The target is a CS domain-containing protein.

Target sequence: MVATPRFHVTQDAAWVFVHVHVPFVRVSDMEFYVDNVDFTFFCKPYLLKLHFPHEVVDDELAKAVYDPNKENGTIVVHLPKKEPGQEFPDLDIPTSNGVSE

Starting nanobody (VHH), numbered sequentially along the chain: EVQLVESGGGVVQPGGSLRLSCAASGSSFTILNSAWYRQAPGKQRELVALILSSGLIISADSVKGRFTISRVNAKDTVYLQMNSLRPEDTALYYCYMHVDEDGDEVEYWGQGTLVTVSS

Predicted complex (target, then binder):
């Protein structure tokens, strides 16, 4: 059984930041990957799939930051933009299926 | 059987730097995940930084931008570079590794290395 986490997305010139609310998870179970514009995040039991308007890369520069105190656990995934300076529109709007907007 | 040995702890002034090392030794193992945890007096053990088999790095927000985990697979060694140290970083730092040992996934912990940050 999987659950869709609450999330939001922010950016700067070179990075996309996916903020995922994941209360009470084991962080060592976390994985993510990117296929061009398709982002997938796993952290049992949470599954998040997003489609970005532009490409990001999943290479050795990609990383995550964990704050166990923010909403009982928040992971921020840092994804390098394929083209730094590219604006990613509409990132402040939830894009996950089945989540209230 | 795998044994983890940490080193690099010590006493340092605020703003200083330290580099922790953790070497794994044993026979017939493959490291899957490596991490550093810390435990300050009266507090729960908390994750500091984690590096997965894929190379993905996860850092605690409290140390973001100041601490960097890295590994050298050929040496079965994981490192923690700690910069801009603060008194609240004072803790016993534990190396953690999740390994595949002949088809069994086993978790190992080091004995801990003490880091003291005081003015």
């Amino acid at each position: 059984m999987v659950a869709t986490p609450r999330f939001h997305v922010t950016q700067d010139a070179a990075w996309v930041f996916v903020h995922v609310h994941v209360p009470f998870v084991r962080v060592s179970d976390m994985e993510f990957y990117v296929d061009n514009v398709d982002f997938t995040f796993f952290c049992k039991p949470y599954l998040l799939k997003l489609h970005f308007p532009h490409e990001v890369v999943d290479d050795e520069l990609a990383k995550a930051v964990y704050d166990p105190n923010k909403e009982n656990g928040t992971i921020v995934v840092h994804l390098p933009k394929k083209e730094p300076g590219q604006e990613f529109p509409d990132l402040d709007i939830p894009t996950s299926n089945g989540v209230s907007e | 059987e795998v044994q983890l040995v940490e080193s690099g702890g010590g006493v340092v002034q605020p703003g200083g730097s330290l580099r922790l090392s953790c070497a794994a030794s044993g026979s017939s193992f493959t490291i899957l995940n490596s991490a550093w945890y810390r435990q300050a007096p009266g507090k729960q053990r908390e994750l500091v930084a984690l590096i997965l088999s894929s190379g993905l790095i996860i850092s605690a927000d409290s140390v973001k931008g100041r601490f960097t985990i890295s590994r050298v697979n050929a040496k079965d060694t994981v490192y923690l570079q700690m910069n801009s140290l603060r008194p609240e970083d004072t803790a016993l730092y534990y190396c953690y590794m999740h390994v595949d040992e002949d088809g069994d996934e086993v978790e190992y912990w080091g004995q801990g290395t003490l880091v003291t940050v005081s003015s």

All the structures and effects described here are computed predictions about the binding interface, and none has been measured.

The first mutant carries S59K, and the predicted outcome is a loss of affinity. Binder position 59 is in CDR2, where the mutation replaces a small hydroxyl side chain with a long, positively charged one. Neither the starting design nor the mutant can be placed reliably on the target, so there are no trustworthy contacts to explain the difference. The starting design remains the incumbent, meaning the best design so far and the parent of the next mutant.

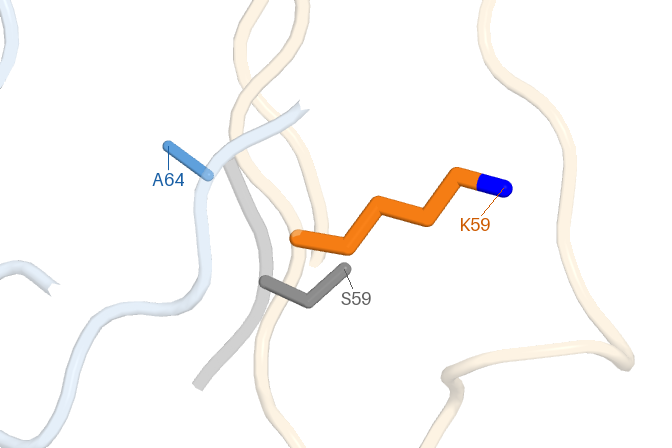
S59K near target A64, with the old side chain in gray, the new one in orange and the target in blue. The close-ups each come from a single predicted structure, whose polar contacts are dashed; only those that persist from model to model count as bonds in the text.

Swap in I57F and you get what is predicted to be a weaker binder. This CDR2 position stays hydrophobic but trades a branched side chain for a larger aromatic ring. The binding mode is uncertain both before and after, so the loss can't be pinned on a particular clash. I57 stays.

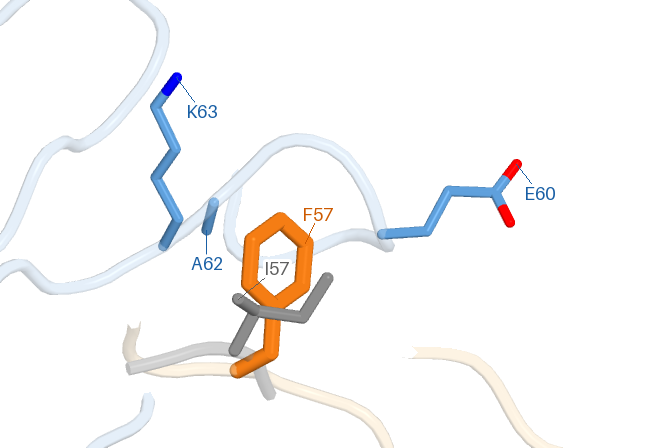
I57F, with target E60, A62 and K63.

With L56T, recognition of the target is expected to deteriorate. Threonine is shorter and more polar than leucine, so CDR2 has less greasy surface to offer. That might matter, but it is only a guess while neither version settles into a credible complex. The incumbent keeps L56.

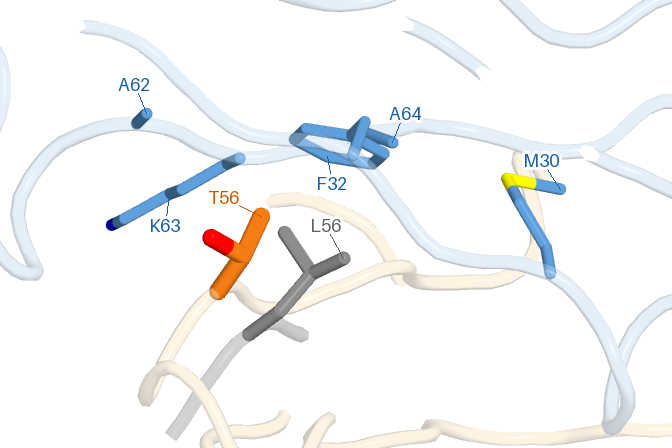
L56T, with target M30, F32, A62, K63 and A64.

The computed effect of L50E on affinity is detrimental. Here another CDR2 leucine gives way to a carboxylate, which is generally costly to bury without a partner. The docking is still too uncertain to tell whether that is the cause, and the mutation is dropped.

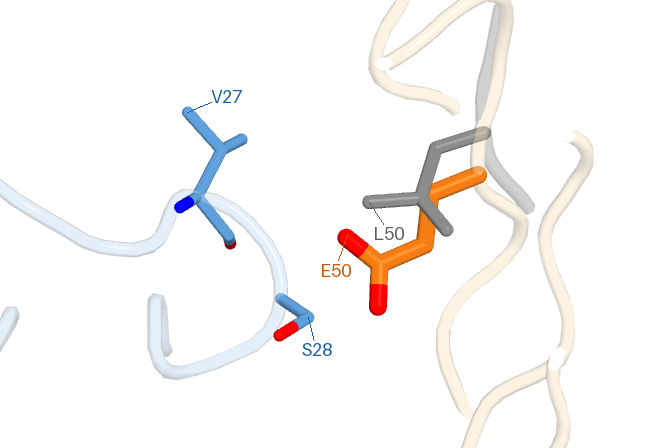
L50E, with target V27 and S28.

Once L52M is introduced, the modelled interaction with the target strengthens. The leucine version has no dependable binding mode, whereas the mutant has a defined one, with M52 in CDR2 resting against target M30 and F32. Methionine is unbranched and flexible, and its sulfur sits well beside aromatic rings, so it plausibly fits this hydrophobic stretch of strand in a way that leucine can't. This mutant becomes the incumbent.

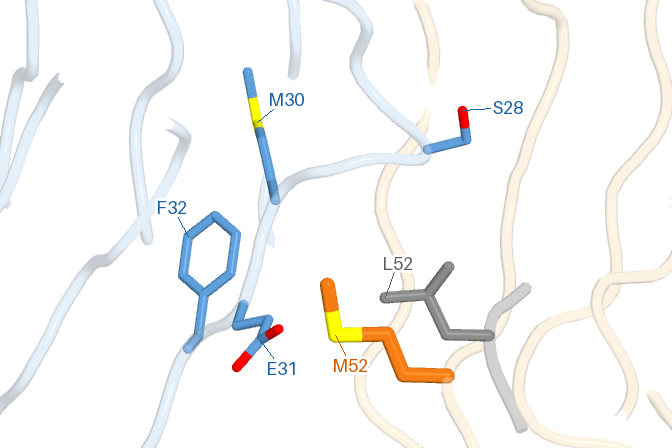
L52M, with target S28, M30, E31 and F32.

The binder with N33R is a stronger predicted hit than the incumbent. N33, in CDR1, only grazes target S28. Arginine reaches far enough to hydrogen-bond to the backbone of that serine and form a salt bridge with target E31, and binder I58 also picks up a contact with target M30. The likely gain is that a nearly idle position now makes polar contacts right beside the hydrophobic patch. N33R is carried forward along with L52M.

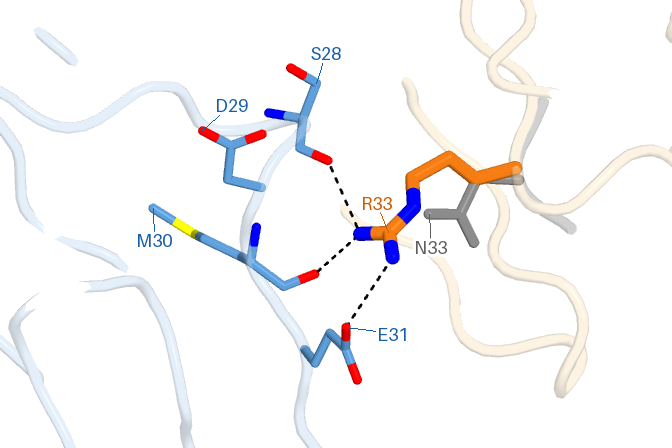
N33R, with target S28, D29, M30 and E31.

For I58Y, the predicted outcome is a large loss of affinity. In the incumbent, I58 of CDR2 nestles among target V27, M30, F32 and I75, an entirely hydrophobic group. With tyrosine there, the binder no longer has a convincing placement. Presumably the site has too little room for the ring, or no partner for its hydroxyl. I58 is retained.

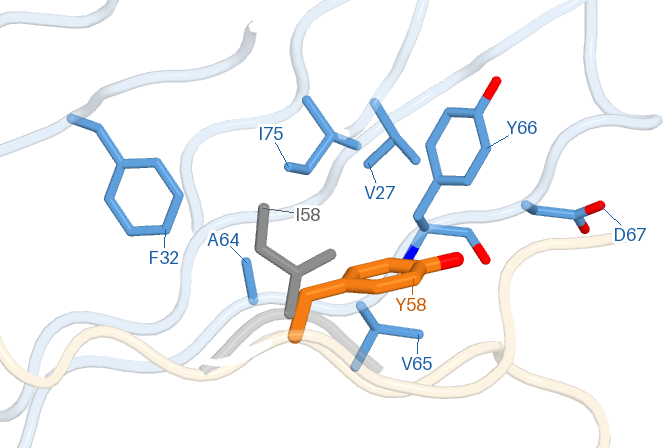
I58Y laid onto the earlier design's pose, with target V27, F32, A64, V65, Y66, D67 and I75.

Put in L56R and the nanobody ends up a much weaker binder in the prediction. L56 lies against target F32 and A62, both nonpolar, and the arginine mutant loses the defined binding mode altogether. A reasonable reading is that the charged group would have to shed water against a surface that offers little in return. The mutation is discarded.

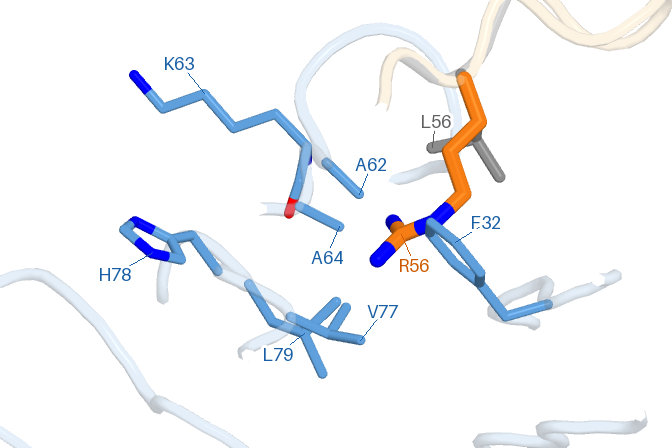
L56R laid onto the earlier design's pose, with target F32, A62, K63, A64, V77, H78 and L79.

Should Y96R be made, recognition of the target is predicted to deteriorate sharply. Y96 in CDR3 leans on target S28, and with arginine in its place no reliable complex emerges. The original contact looks modest for so large an effect. The ring may also support the binder's own structure, or a positive charge may be unwelcome near target R26, but the contacts don't settle it. Y96 stays.

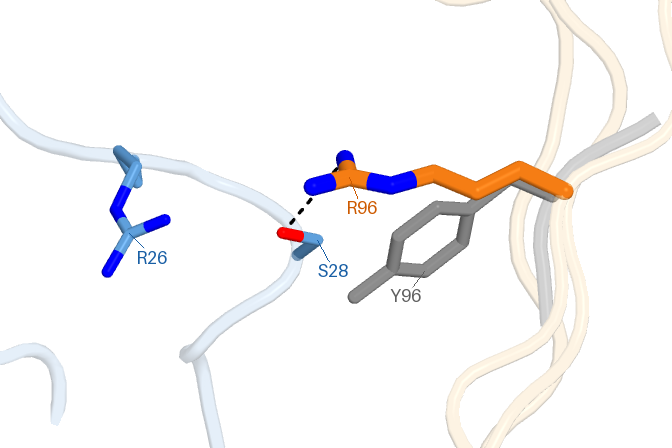
Y96R, with target R26 and S28.

The expected effect of R33S on affinity is strongly detrimental. R33 supplies a hydrogen bond to the backbone of target S28 and a salt bridge to target E31, while serine keeps up no consistent contact with the target. Together with the original asparagine, this suggests that a short polar side chain simply can't span the gap. The incumbent holds on to R33.

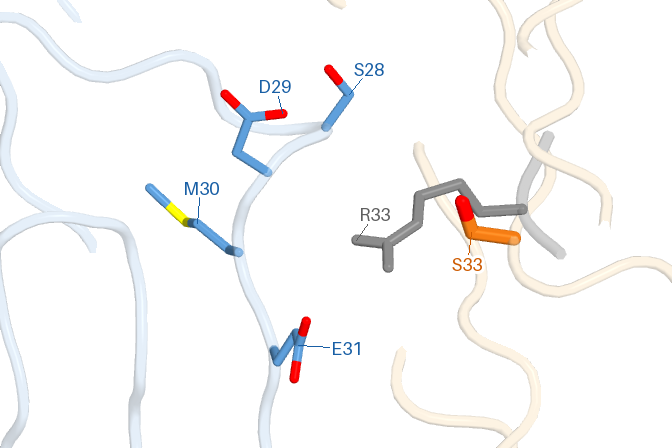
R33S, with target S28, D29, M30 and E31.

Once I58W goes in, the computed interaction weakens drastically. Isoleucine's fit against target V27, M30, F32 and I75 gives way to a complex that can't be placed with any certainty. Tryptophan is largely hydrophobic, so being greasy is apparently not enough here. As with tyrosine, the likely trouble is a big, flat ring in a space suited to a compact side chain. The incumbent is unchanged.

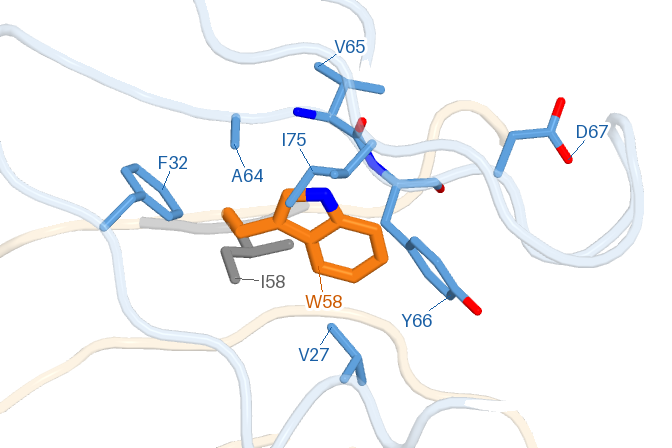
I58W laid onto the earlier design's pose, with target V27, F32, A64, V65, Y66, D67 and I75.

The I58R mutant is modelled as a far weaker hit than the incumbent. The same hydrophobic contacts are at stake, and again the binding mode becomes undefined. Arginine is more flexible than the aromatics, but it is still longer than isoleucine and would carry a charge into a nonpolar pocket. These replacements all point to a site that is fussy about size and probably polarity too, so I58 remains.

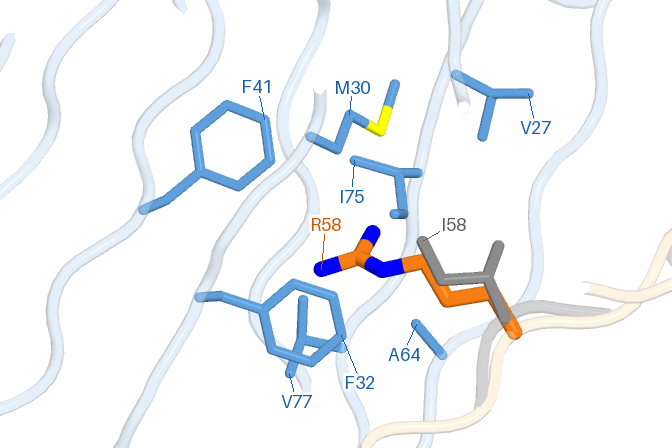
I58R laid onto the earlier design's pose, with target V27, M30, F32, F41, A64, I75 and V77.

For Y96F, the prediction is essentially no change in affinity. Phenylalanine sits against target S28 just as tyrosine does, so the hydroxyl appears dispensable. Set beside the arginine result, this suggests that the ring is the useful part of the residue. With nothing clearly gained, the incumbent keeps Y96.

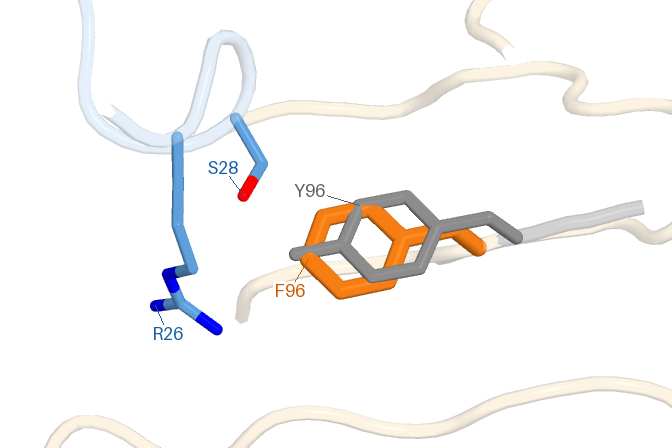
Y96F, with target R26 and S28.

Swap in I57V and the mutant is expected to bind much like the incumbent. Binder residue 57 makes a main-chain hydrogen bond with the main chain of target A64, and valine preserves it. That bond doesn't involve the methyl group being removed, and both residues are beta-branched and comfortable in an extended strand, which probably explains the tie. I57 is left in place.

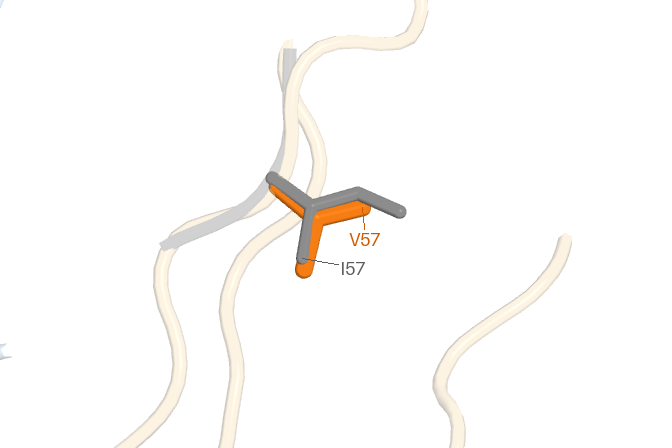
I57V, with no target residue close enough to be drawn.

If you make I57Y, predicted recognition of the target deteriorates badly. The backbone bond to target A64 survives, and the ring even adds a contact with target K63. Next door, however, binder I58 loses touch with target I75 and meets target A64 instead. My inference is that the ring shifts I58 out of its preferred seat, costing more than the new contact is worth. Phenylalanine also did worse at position 57 in the starting design, consistent with a dislike of aromatics here. The tyrosine is not kept.

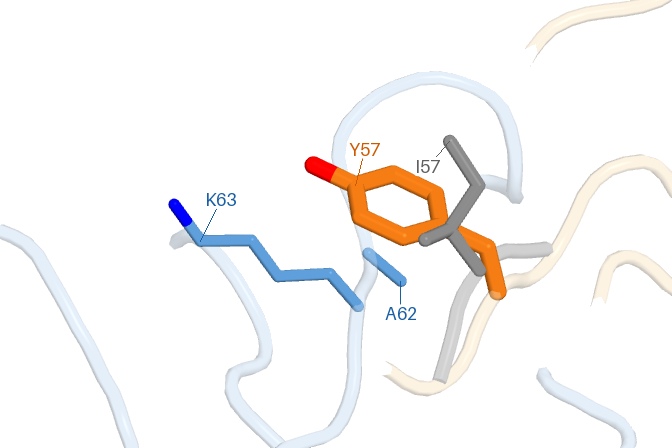
I57Y, with target A62 and K63.

The modelled effect of S59T on affinity is beneficial. Serine and threonine make the same backbone-to-backbone hydrogen bonds with target A64 and Y66, so the contacts alone don't explain the gain. Threonine favors strand conformations and may help hold this part of CDR2 in the right shape for pairing. That would also fit the earlier result with lysine, which lacks the beta branch. S59T joins L52M and N33R in the incumbent.

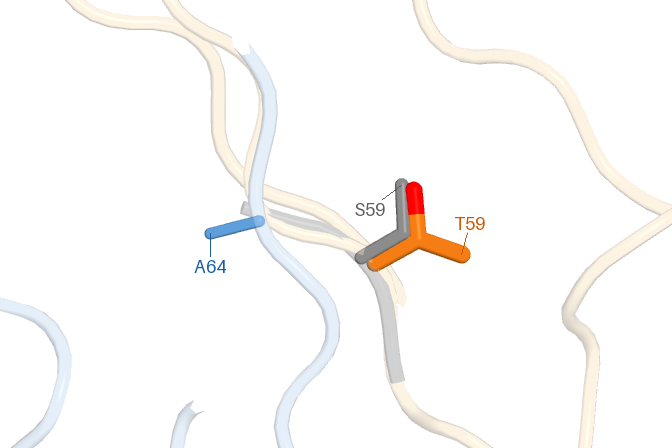
S59T, with target A64.

Once L56F is introduced, the interaction is predicted to strengthen. Leucine touches target F32 and A62, and phenylalanine keeps both while extending to target K63, A64 and V77. The ring seems to cover this mostly nonpolar surface more fully, in keeping with the poorer results for the smaller threonine and the charged arginine. Binder R33 loses its salt bridge with target E31 in this mutant, yet the design still comes out ahead, so that ion pair is apparently not essential. L56F is carried forward.

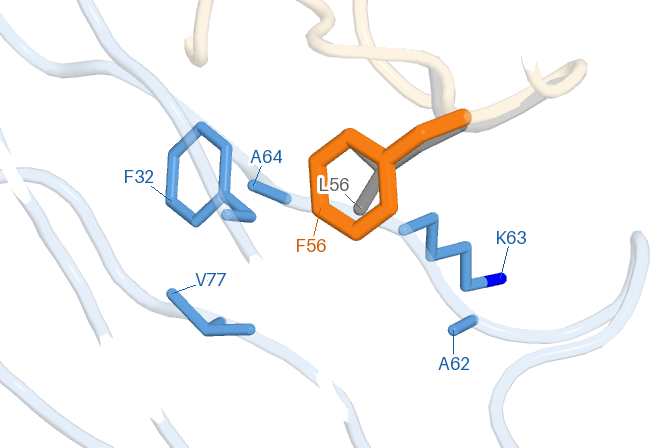
L56F, with target F32, A62, K63, A64 and V77.

The binder with S28T is computed to be a comparable hit to the incumbent. This is the binder's own S28, in CDR1, and not the target serine with the same number. Neither serine nor threonine makes a lasting contact with the target here, so the added methyl presumably has nothing to work on. The mutation is not adopted.

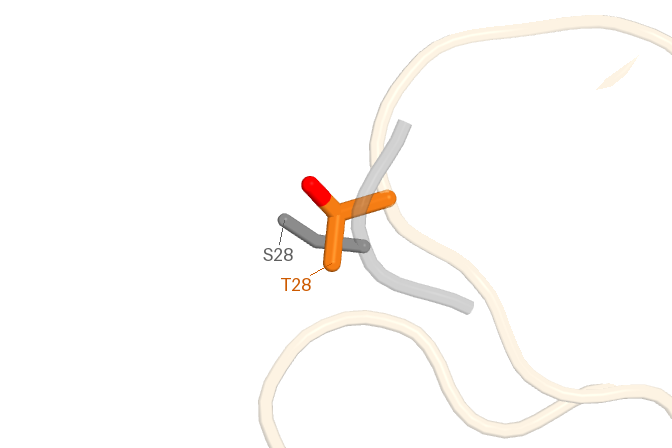
Binder mutation S28T, with no target residue near enough to be drawn.

The best design overall carries N33R, L52M, L56F and S59T. It is predicted to bind far better than the starting nanobody, and its interface is modelled with confidence.

Final sequence: EVQLVESGGGVVQPGGSLRLSCAASGSSFTILRSAWYRQAPGKQRELVALIMSSGFIITADSVKGRFTISRVNAKDTVYLQMNSLRPEDTALYYCYMHVDEDGDEVEYWGQGTLVTVSS

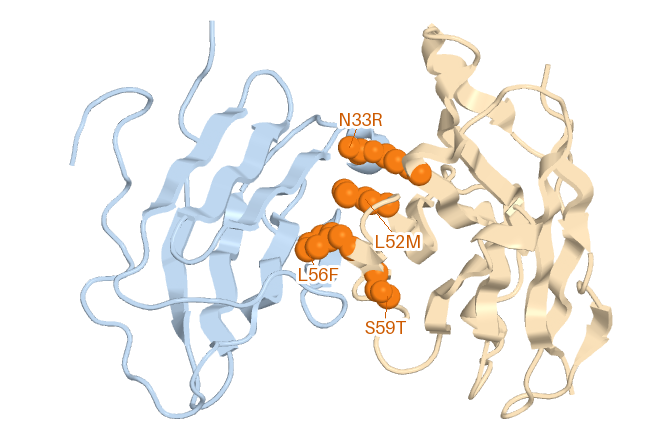
The whole final complex, with the target in pale blue, the binder in pale orange and the side chains that differ from the start as orange spheres.

What the predictions favor against this target is a CDR2 that pairs with an exposed strand while covering the hydrophobic surface beside it. The pairing runs through the main chain, from binder I57 and T59 to target A64 and Y66, and continues with a backbone bond from framework D61 to target Y66. Compact, beta-branched residues suit this stretch: isoleucine or valine at 57, and threonine at 59.

For the hydrophobic surface, each binder position has its own preferred shape. Position 58 favors isoleucine against target V27, F32 and I75. Position 56 has room for phenylalanine, reaching from target F32 across to A62 and V77, and position 52 favors flexible methionine against target F32.

Around that core, the models prefer a long hydrogen-bond donor at binder 33, where arginine ends up reaching the backbone of target S28 and M30, and an aromatic ring at binder 96 against target S28. Binder L47 and L50 touch target V27 and S28 respectively, binder K64 lies against target V65, and binder E107 forms a salt bridge with target R26, though of these only L50 was varied.

The changes to avoid, going by the predictions, are bulky or charged residues at binder 58, aromatics at 57, a small polar or positively charged residue at 56, and a short side chain at 33. Glutamate at 50, lysine at 59 and arginine at 96 are also disfavored.